Variants of a minibinder against a protein adenylyltransferase

A histidine sits in a loop on this protein adenylyltransferase, just ahead of a helix that presents leucines, a tyrosine and an isoleucine. Beyond that nonpolar patch, the site runs across acidic residues on the strands to another helix, which mixes hydrophobic side chains with glutamates. All structures and binding effects described here are computed, and none has been measured.

Target sequence: MKLSDIKTKSIPILKKHGIKKAAIFGSYVRGEETKESDIDLLVEFIDVKNKSLLDLIGLEQELEEFFNKKVDVITYNSIHPLLKDYILGEQEVFYEEEY

Starting minibinder, 80 residues: SPMLPAQVGRFLRKVRKTVETSKSEADAKVVVRSLLEHFLEVVREPEDKREMMRMVARARDKTKNPVLKSVLSFVLELLQ

A model of the two together, with the target as the first chain:
């Protein structure tokens, strides 16, 4: 699965789940991915205050079913300060809803 | 909860990623403590917590990575 396919094919699912911004990070961005590698996504919901961990898991499960791979989704506001420079430094933003 | 195995699986993947990303075991434990605190907001039932503990213990016993093993032991201490 190519990085470009992940970006392109995930957008309809991301829109369905109310995502306004998405980036990919981790092994796929670094070109280090294997068949066993997770897809790592960083997202921002349009309506953050009405979203919970269960909404995030629901998004992950639909993406996992579609790609037949493990998908880890985190939100920008959940990045731990100790990991922030690392994750934000390698992210590739590929989707951002215009207001 | 029928979603518990997926939820704990997701938590364990985040712990593994944290170990990979952190500069030290001490930093990994700080990050993982925060991750656990947020996770437990959705794992409230005593039976689910007990099942989570069993899954974490299995992951700890299975891994050959000594840093990950130490961090998972730390998680089990926090859950008790």

On the binder's first helix, R10 forms a salt bridge with target E60, R13 with target E64 and D72, and K17 with target D40, while T21 rests against target L83 and Y86. On the second helix, D27, V30 and V31 gather around target L82. This design is the current lead until a variant improves on it, and every mutation is made in the binder.

1. R13→H is predicted to destabilize the complex. The arginine pairs with target E64 and D72, despite lying close to the positive target K70. Histidine is shorter and mostly neutral, so it probably cannot replace those salt bridges, although the variant cannot be placed reliably enough to tell.

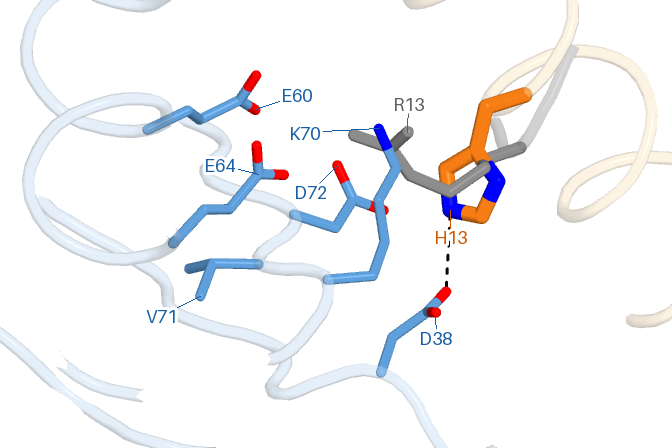
R13→H, with the old side chain in gray, the new one in orange and target residues, including E64, K70 and D72, in blue. Here and below, any dashes link polar atoms that lie close in one sampled model; the description keeps to bonds found in a majority of the models.

2. With V31→S, the design is expected to be a weaker binder. The valine nestles against target H80, L82 and L83, and the serine variant has no dependable docked position. A small hydroxyl side chain would presumably cover those leucines poorly and be costly to take out of water.

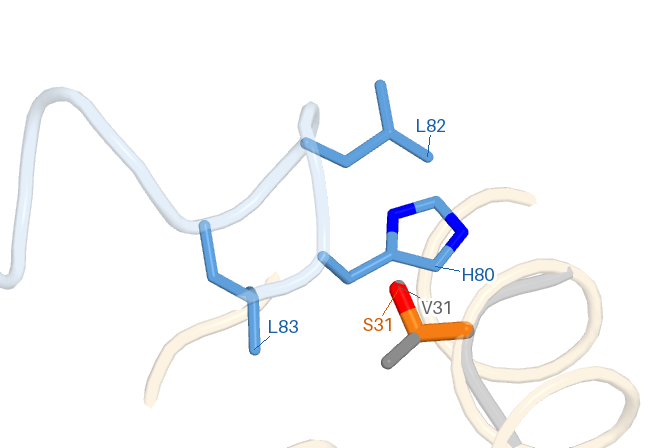
V31→S laid onto the current lead's pose, beside target H80, L82 and L83.

3. D27→S/V31→F is predicted to be damaging. Both original residues touch target L82, and where their replacements sit is uncertain. A phenyl ring may be too large for the space valine fills, but the shortened side chain at position 27 could also contribute.

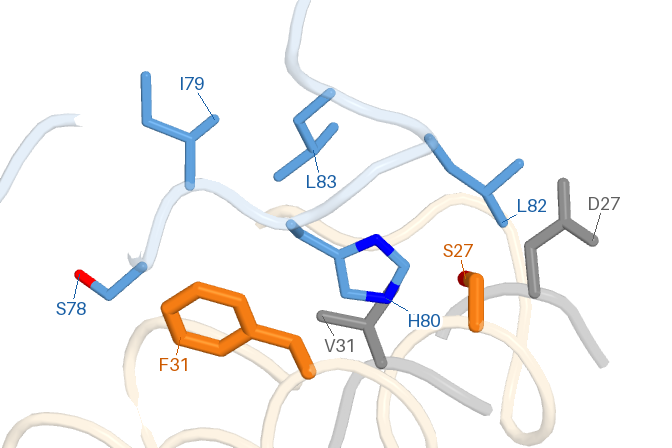
D27→S/V31→F with the target stretch that includes H80, L82 and L83.

4. The pair K17→R/V31→S is predicted to destabilize the complex. Arginine keeps the charge that lysine offers target D40, while serine again removes nonpolar surface facing target L82 and L83. No trustworthy arrangement emerges. Since the serine is unfavorable alone, we can say only that arginine does not rescue it.

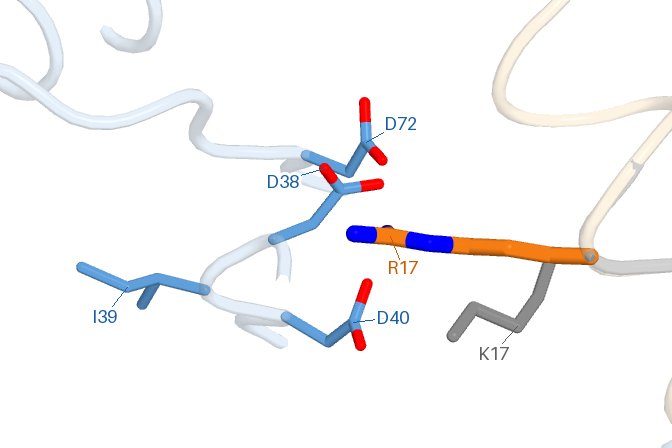
K17→R superimposed on the current lead's pose, near target D38, D40 and D72.

5. A weaker binder is expected from R10→L/R13→A. Neither new side chain can form the salt bridges that the arginines make with target E60, E64 and D72. Lost charge pairing is a reasonable explanation, though the binding geometry is unresolved and the mutations cannot be judged separately.

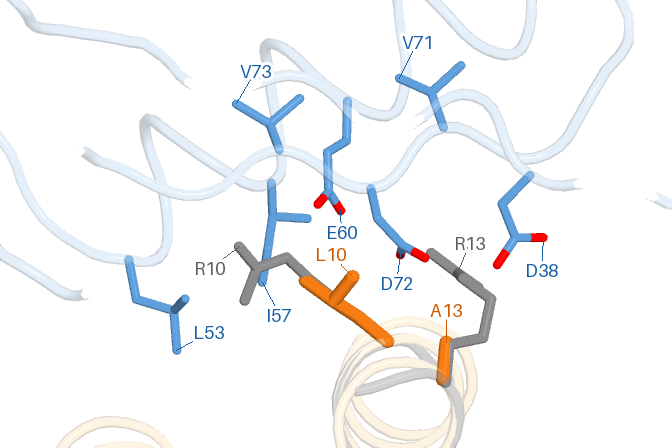
R10→L/R13→A overlaid on the current lead's pose, with target I57, E60 and D72.

6. A6→G/T21→I is predicted to be highly advantageous, and becomes the current lead. Isoleucine keeps threonine's contacts with target L83 and Y86 and extends to I87, while neighboring binder E20 gains a salt bridge with target R30. Position 6 has no persistent contact before or after. The likelier source of the gain is therefore the larger, wholly nonpolar side chain meeting a hydrophobic helix face, although it is not tested alone.

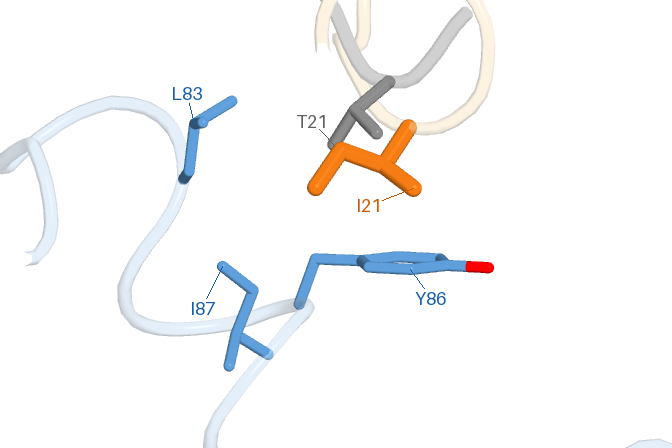
T21→I beside target L83, Y86 and I87.

7. R10→W/V31→G is predicted to destabilize the complex severely. It gives up the arginine's salt bridge with target E60 and the entire side chain facing target H80, L82 and L83. The variant finds no convincing placement, so the fit of tryptophan is unknown. Glycine may also loosen the second helix.

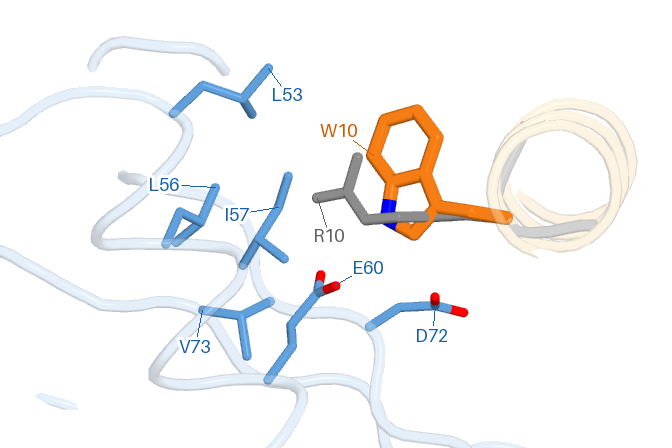
R10→W laid onto the current lead's pose, near target L53, L56, I57 and E60.

8. The R13→K/V30→L variant is expected to be a much weaker binder. Lysine lies against target D38 and D72 but lacks arginine's salt bridges to E64 and D72, whereas leucine still meets target L82 as valine does. This suggests that position 13 needs the reach and broad guanidinium group of arginine as well as its charge, though a cost from leucine cannot be excluded.

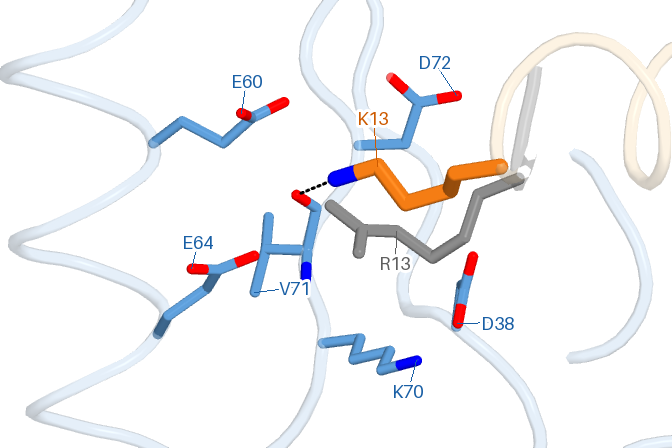
R13→K among target D38, E64, K70 and D72.

9. R10→K/K17→E is predicted to be damaging. The new lysine keeps the bridge to target E60 and also pairs with target D72, which gains binder K14 as a partner and loses binder R13. At position 17, attraction to target D40 gives way to a negative charge near both D40 and D72. That repulsion is the more plausible cause.

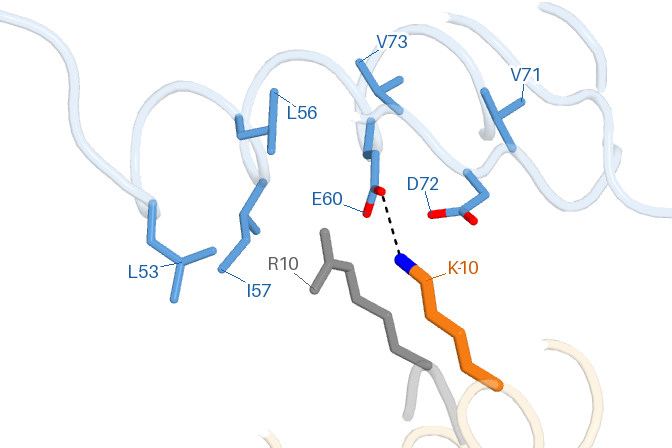
R10→K with target I57, E60 and D72.

10. Together, R10→H/E20→G are predicted to destabilize the complex. Histidine hydrogen-bonds to target E60 and contacts target L53, L56 and I57. Binder R13 trades target D72 for E60, and binder K14 pairs with both. Glycine, however, forfeits the bridge to target R30 and is a poor helix former, which may outweigh the new contacts.

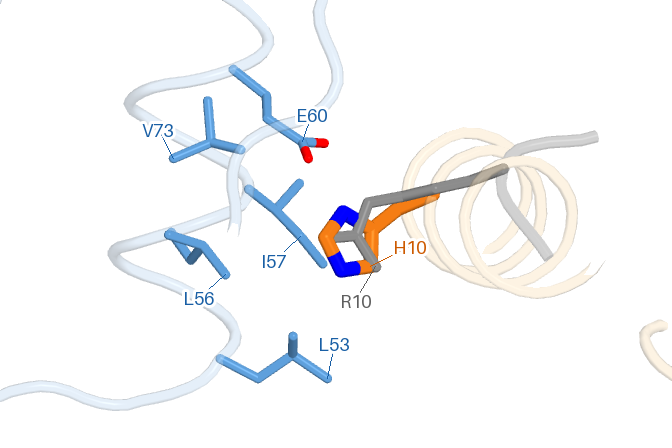
R10→H beside target L53, L56, I57 and E60.

11. E20→D/I21→E is predicted to be very damaging. The shorter aspartate loses target R30 and only grazes Y86. Glutamate at position 21 still touches target Y86 and I87, but leaves L83 and approaches the like-charged E90. Binder R13 also loses its bridge to target D72. Putting a carboxylate on the hydrophobic patch probably accounts for part of the penalty.

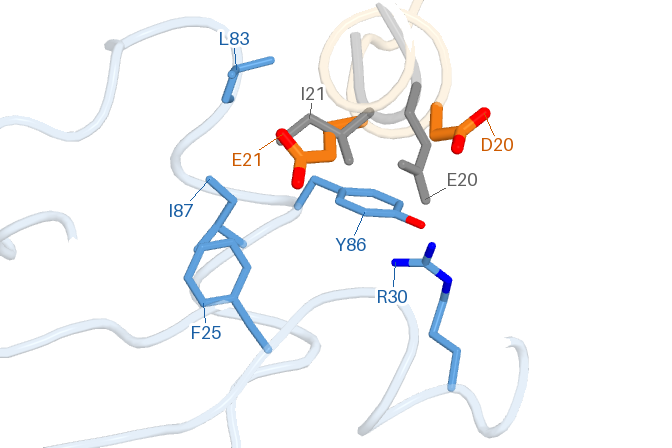
E20→D/I21→E with target R30, L83, Y86 and I87.

12. I21→F/D27→V is expected to give a weaker binder. Phenylalanine retains target Y86 and I87 and reaches F25 and G26, but gives up L83, and valine only skims target L82 and L83. Binder E20 now lies near the acidic target D40, and binder R13 loses contact with target K70. The ring may shift how the helix sits, although the loss of aspartate could matter too.

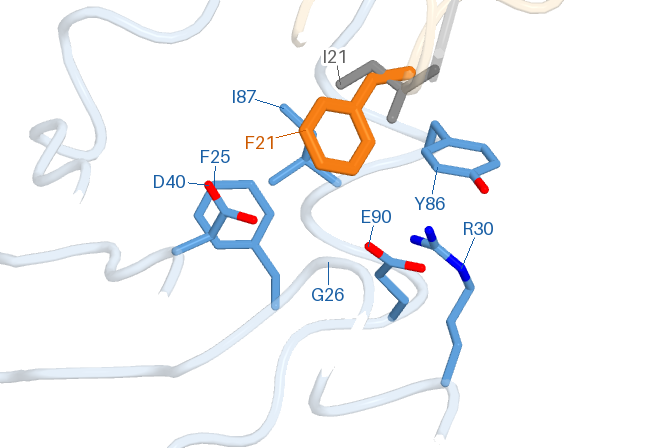
I21→F among target F25, G26, Y86 and I87.

13. P5→R/S34→D is predicted to be tolerated, with no clear change, and is not carried forward. Neither residue at position 5 engages the target steadily. Aspartate turns serine's glancing contact with target H80 into a closer one with a hydrogen bond. The cost of stripping water from a carboxylate may cancel the benefit.

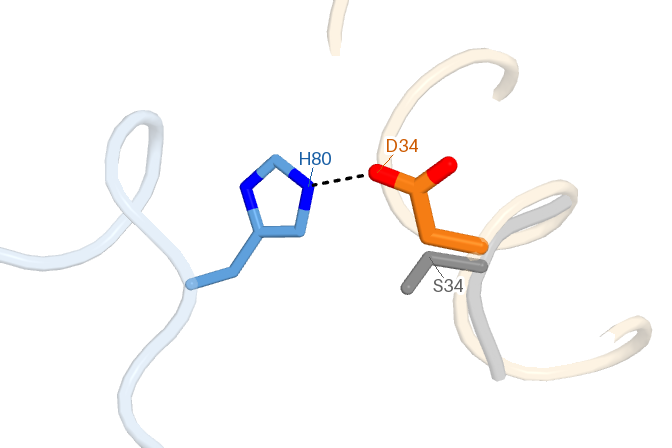
S34→D next to target H80.

14. A far weaker binder is expected from E20→D/D27→G. Aspartate again fails to bridge to target R30, glycine keeps only a trace of the contact with target L82, and binder R13 no longer rests on target K70. Shortening side chains on both helices plausibly loosens this end of the interface, and glycine may add unwanted flexibility.

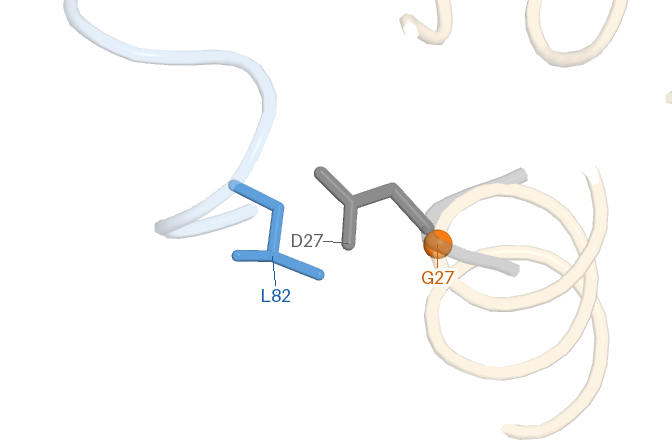
D27→G next to target L82.

15. K14→V/V31→S is predicted to be strongly damaging. The lysine only brushes target V73 and I74, whereas the original valine sits against target H80, L82 and L83. As with every other replacement of V31, the bound arrangement becomes uncertain. Serine is a likely contributor, and the separate cost of losing lysine is unknown.

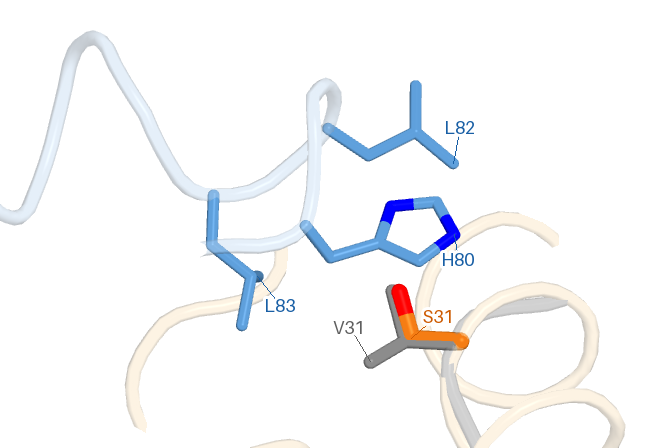
V31→S superimposed on the current lead's pose, with target H80, L82 and L83.

16. Q7→I is predicted to stabilize the complex greatly, and this variant becomes the current lead. Glutamine has no lasting contact, and isoleucine makes only a light one with target I57. Nearby, binder R10 gains contact with target I57 and a bridge to E64, and binder R13 hydrogen-bonds to the backbone of target V71. The bridges from binder R13 to target D72 and from binder E20 to target R30 drop out. A nonpolar residue may settle this end of the helix, but the contacts do not fully explain so large a gain.

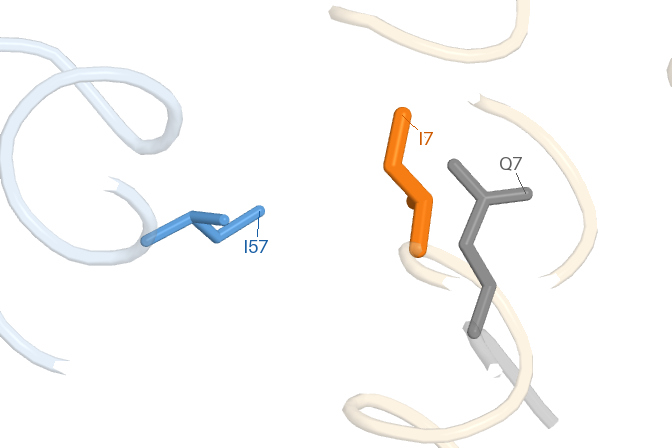
Q7→I beside target I57.

17. G6→A/R10→S is predicted to be advantageous, and both mutations join the current lead. The restored alanine contacts target Q61. Serine gives up arginine's bridges to target E60 and E64, but hydrogen-bonds to E60 and stays against I57. Binder I7 now rests on target L54 and I57, and binder R13 picks up target E60. A smaller residue at position 10 may let the helices approach more closely, while alanine may stiffen the binder's helix; their shares cannot be separated.

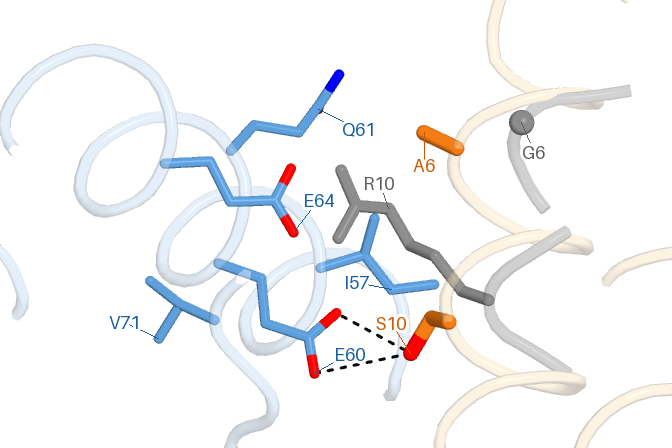
G6→A/R10→S with target I57, E60, Q61 and E64.

18. T18→I is predicted to be neutral, so the current lead keeps its threonine. Both side chains make only marginal contact with target L83. Added hydrophobicity apparently brings little when it stays at the fringe of the patch.

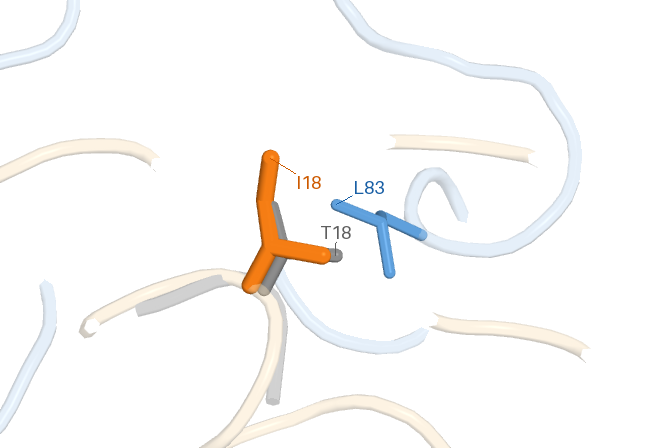
T18→I near target L83.

The best design overall is variant 17, which is expected to be a much stronger binder than the start and has a confidently modelled interface. It carries Q7→I/R10→S/T21→I, with position 6 back at alanine.

Final sequence: SPMLPAIVGSFLRKVRKTVEISKSEADAKVVVRSLLEHFLEVVREPEDKREMMRMVARARDKTKNPVLKSVLSFVLELLQ

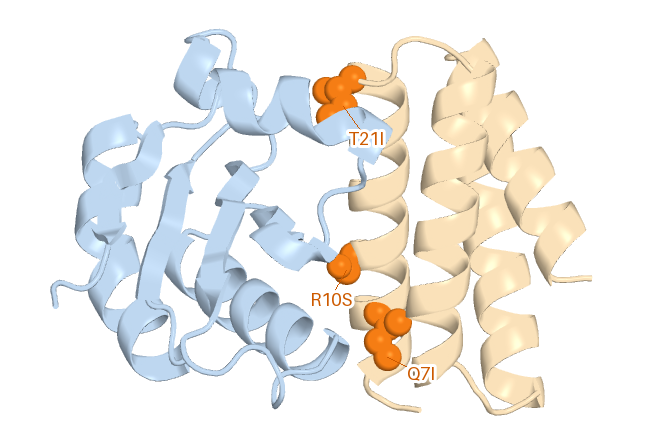
The whole final complex, with the target in pale blue, the binder in pale orange and the side chains that differ from the start as orange spheres.

The predictions favor a binder that covers two hydrophobic patches and offers positive charge to the acidic surface between them. At one patch, binder I21 meets target L83, Y86 and I87, and binder V31 meets target H80, L82 and L83, supported by binder D27 and V30. At the other, binder I7, F39 and V42 cover target L53, L54 and I57. Branched aliphatic side chains do best at binder positions 7, 21 and 31, and with I7 in place, the small pair A6 and S10 is preferred.

Across the middle, the favored design pairs binder R13 with target E60 and E64, binder K14 with target E60 and D72, and binder K17 with target D40. Binder E20 again reaches target R30 in the final model, which aspartate at that position does not. The clearest things to avoid are histidine at binder position 13 and serine at 31, each unfavorable alone. With less certainty, because they come in pairs of mutations, the predictions also disfavor lysine at 13, acids at 17 or 21, phenylalanine at 21 or 31, and glycine at 20, 27 or 31.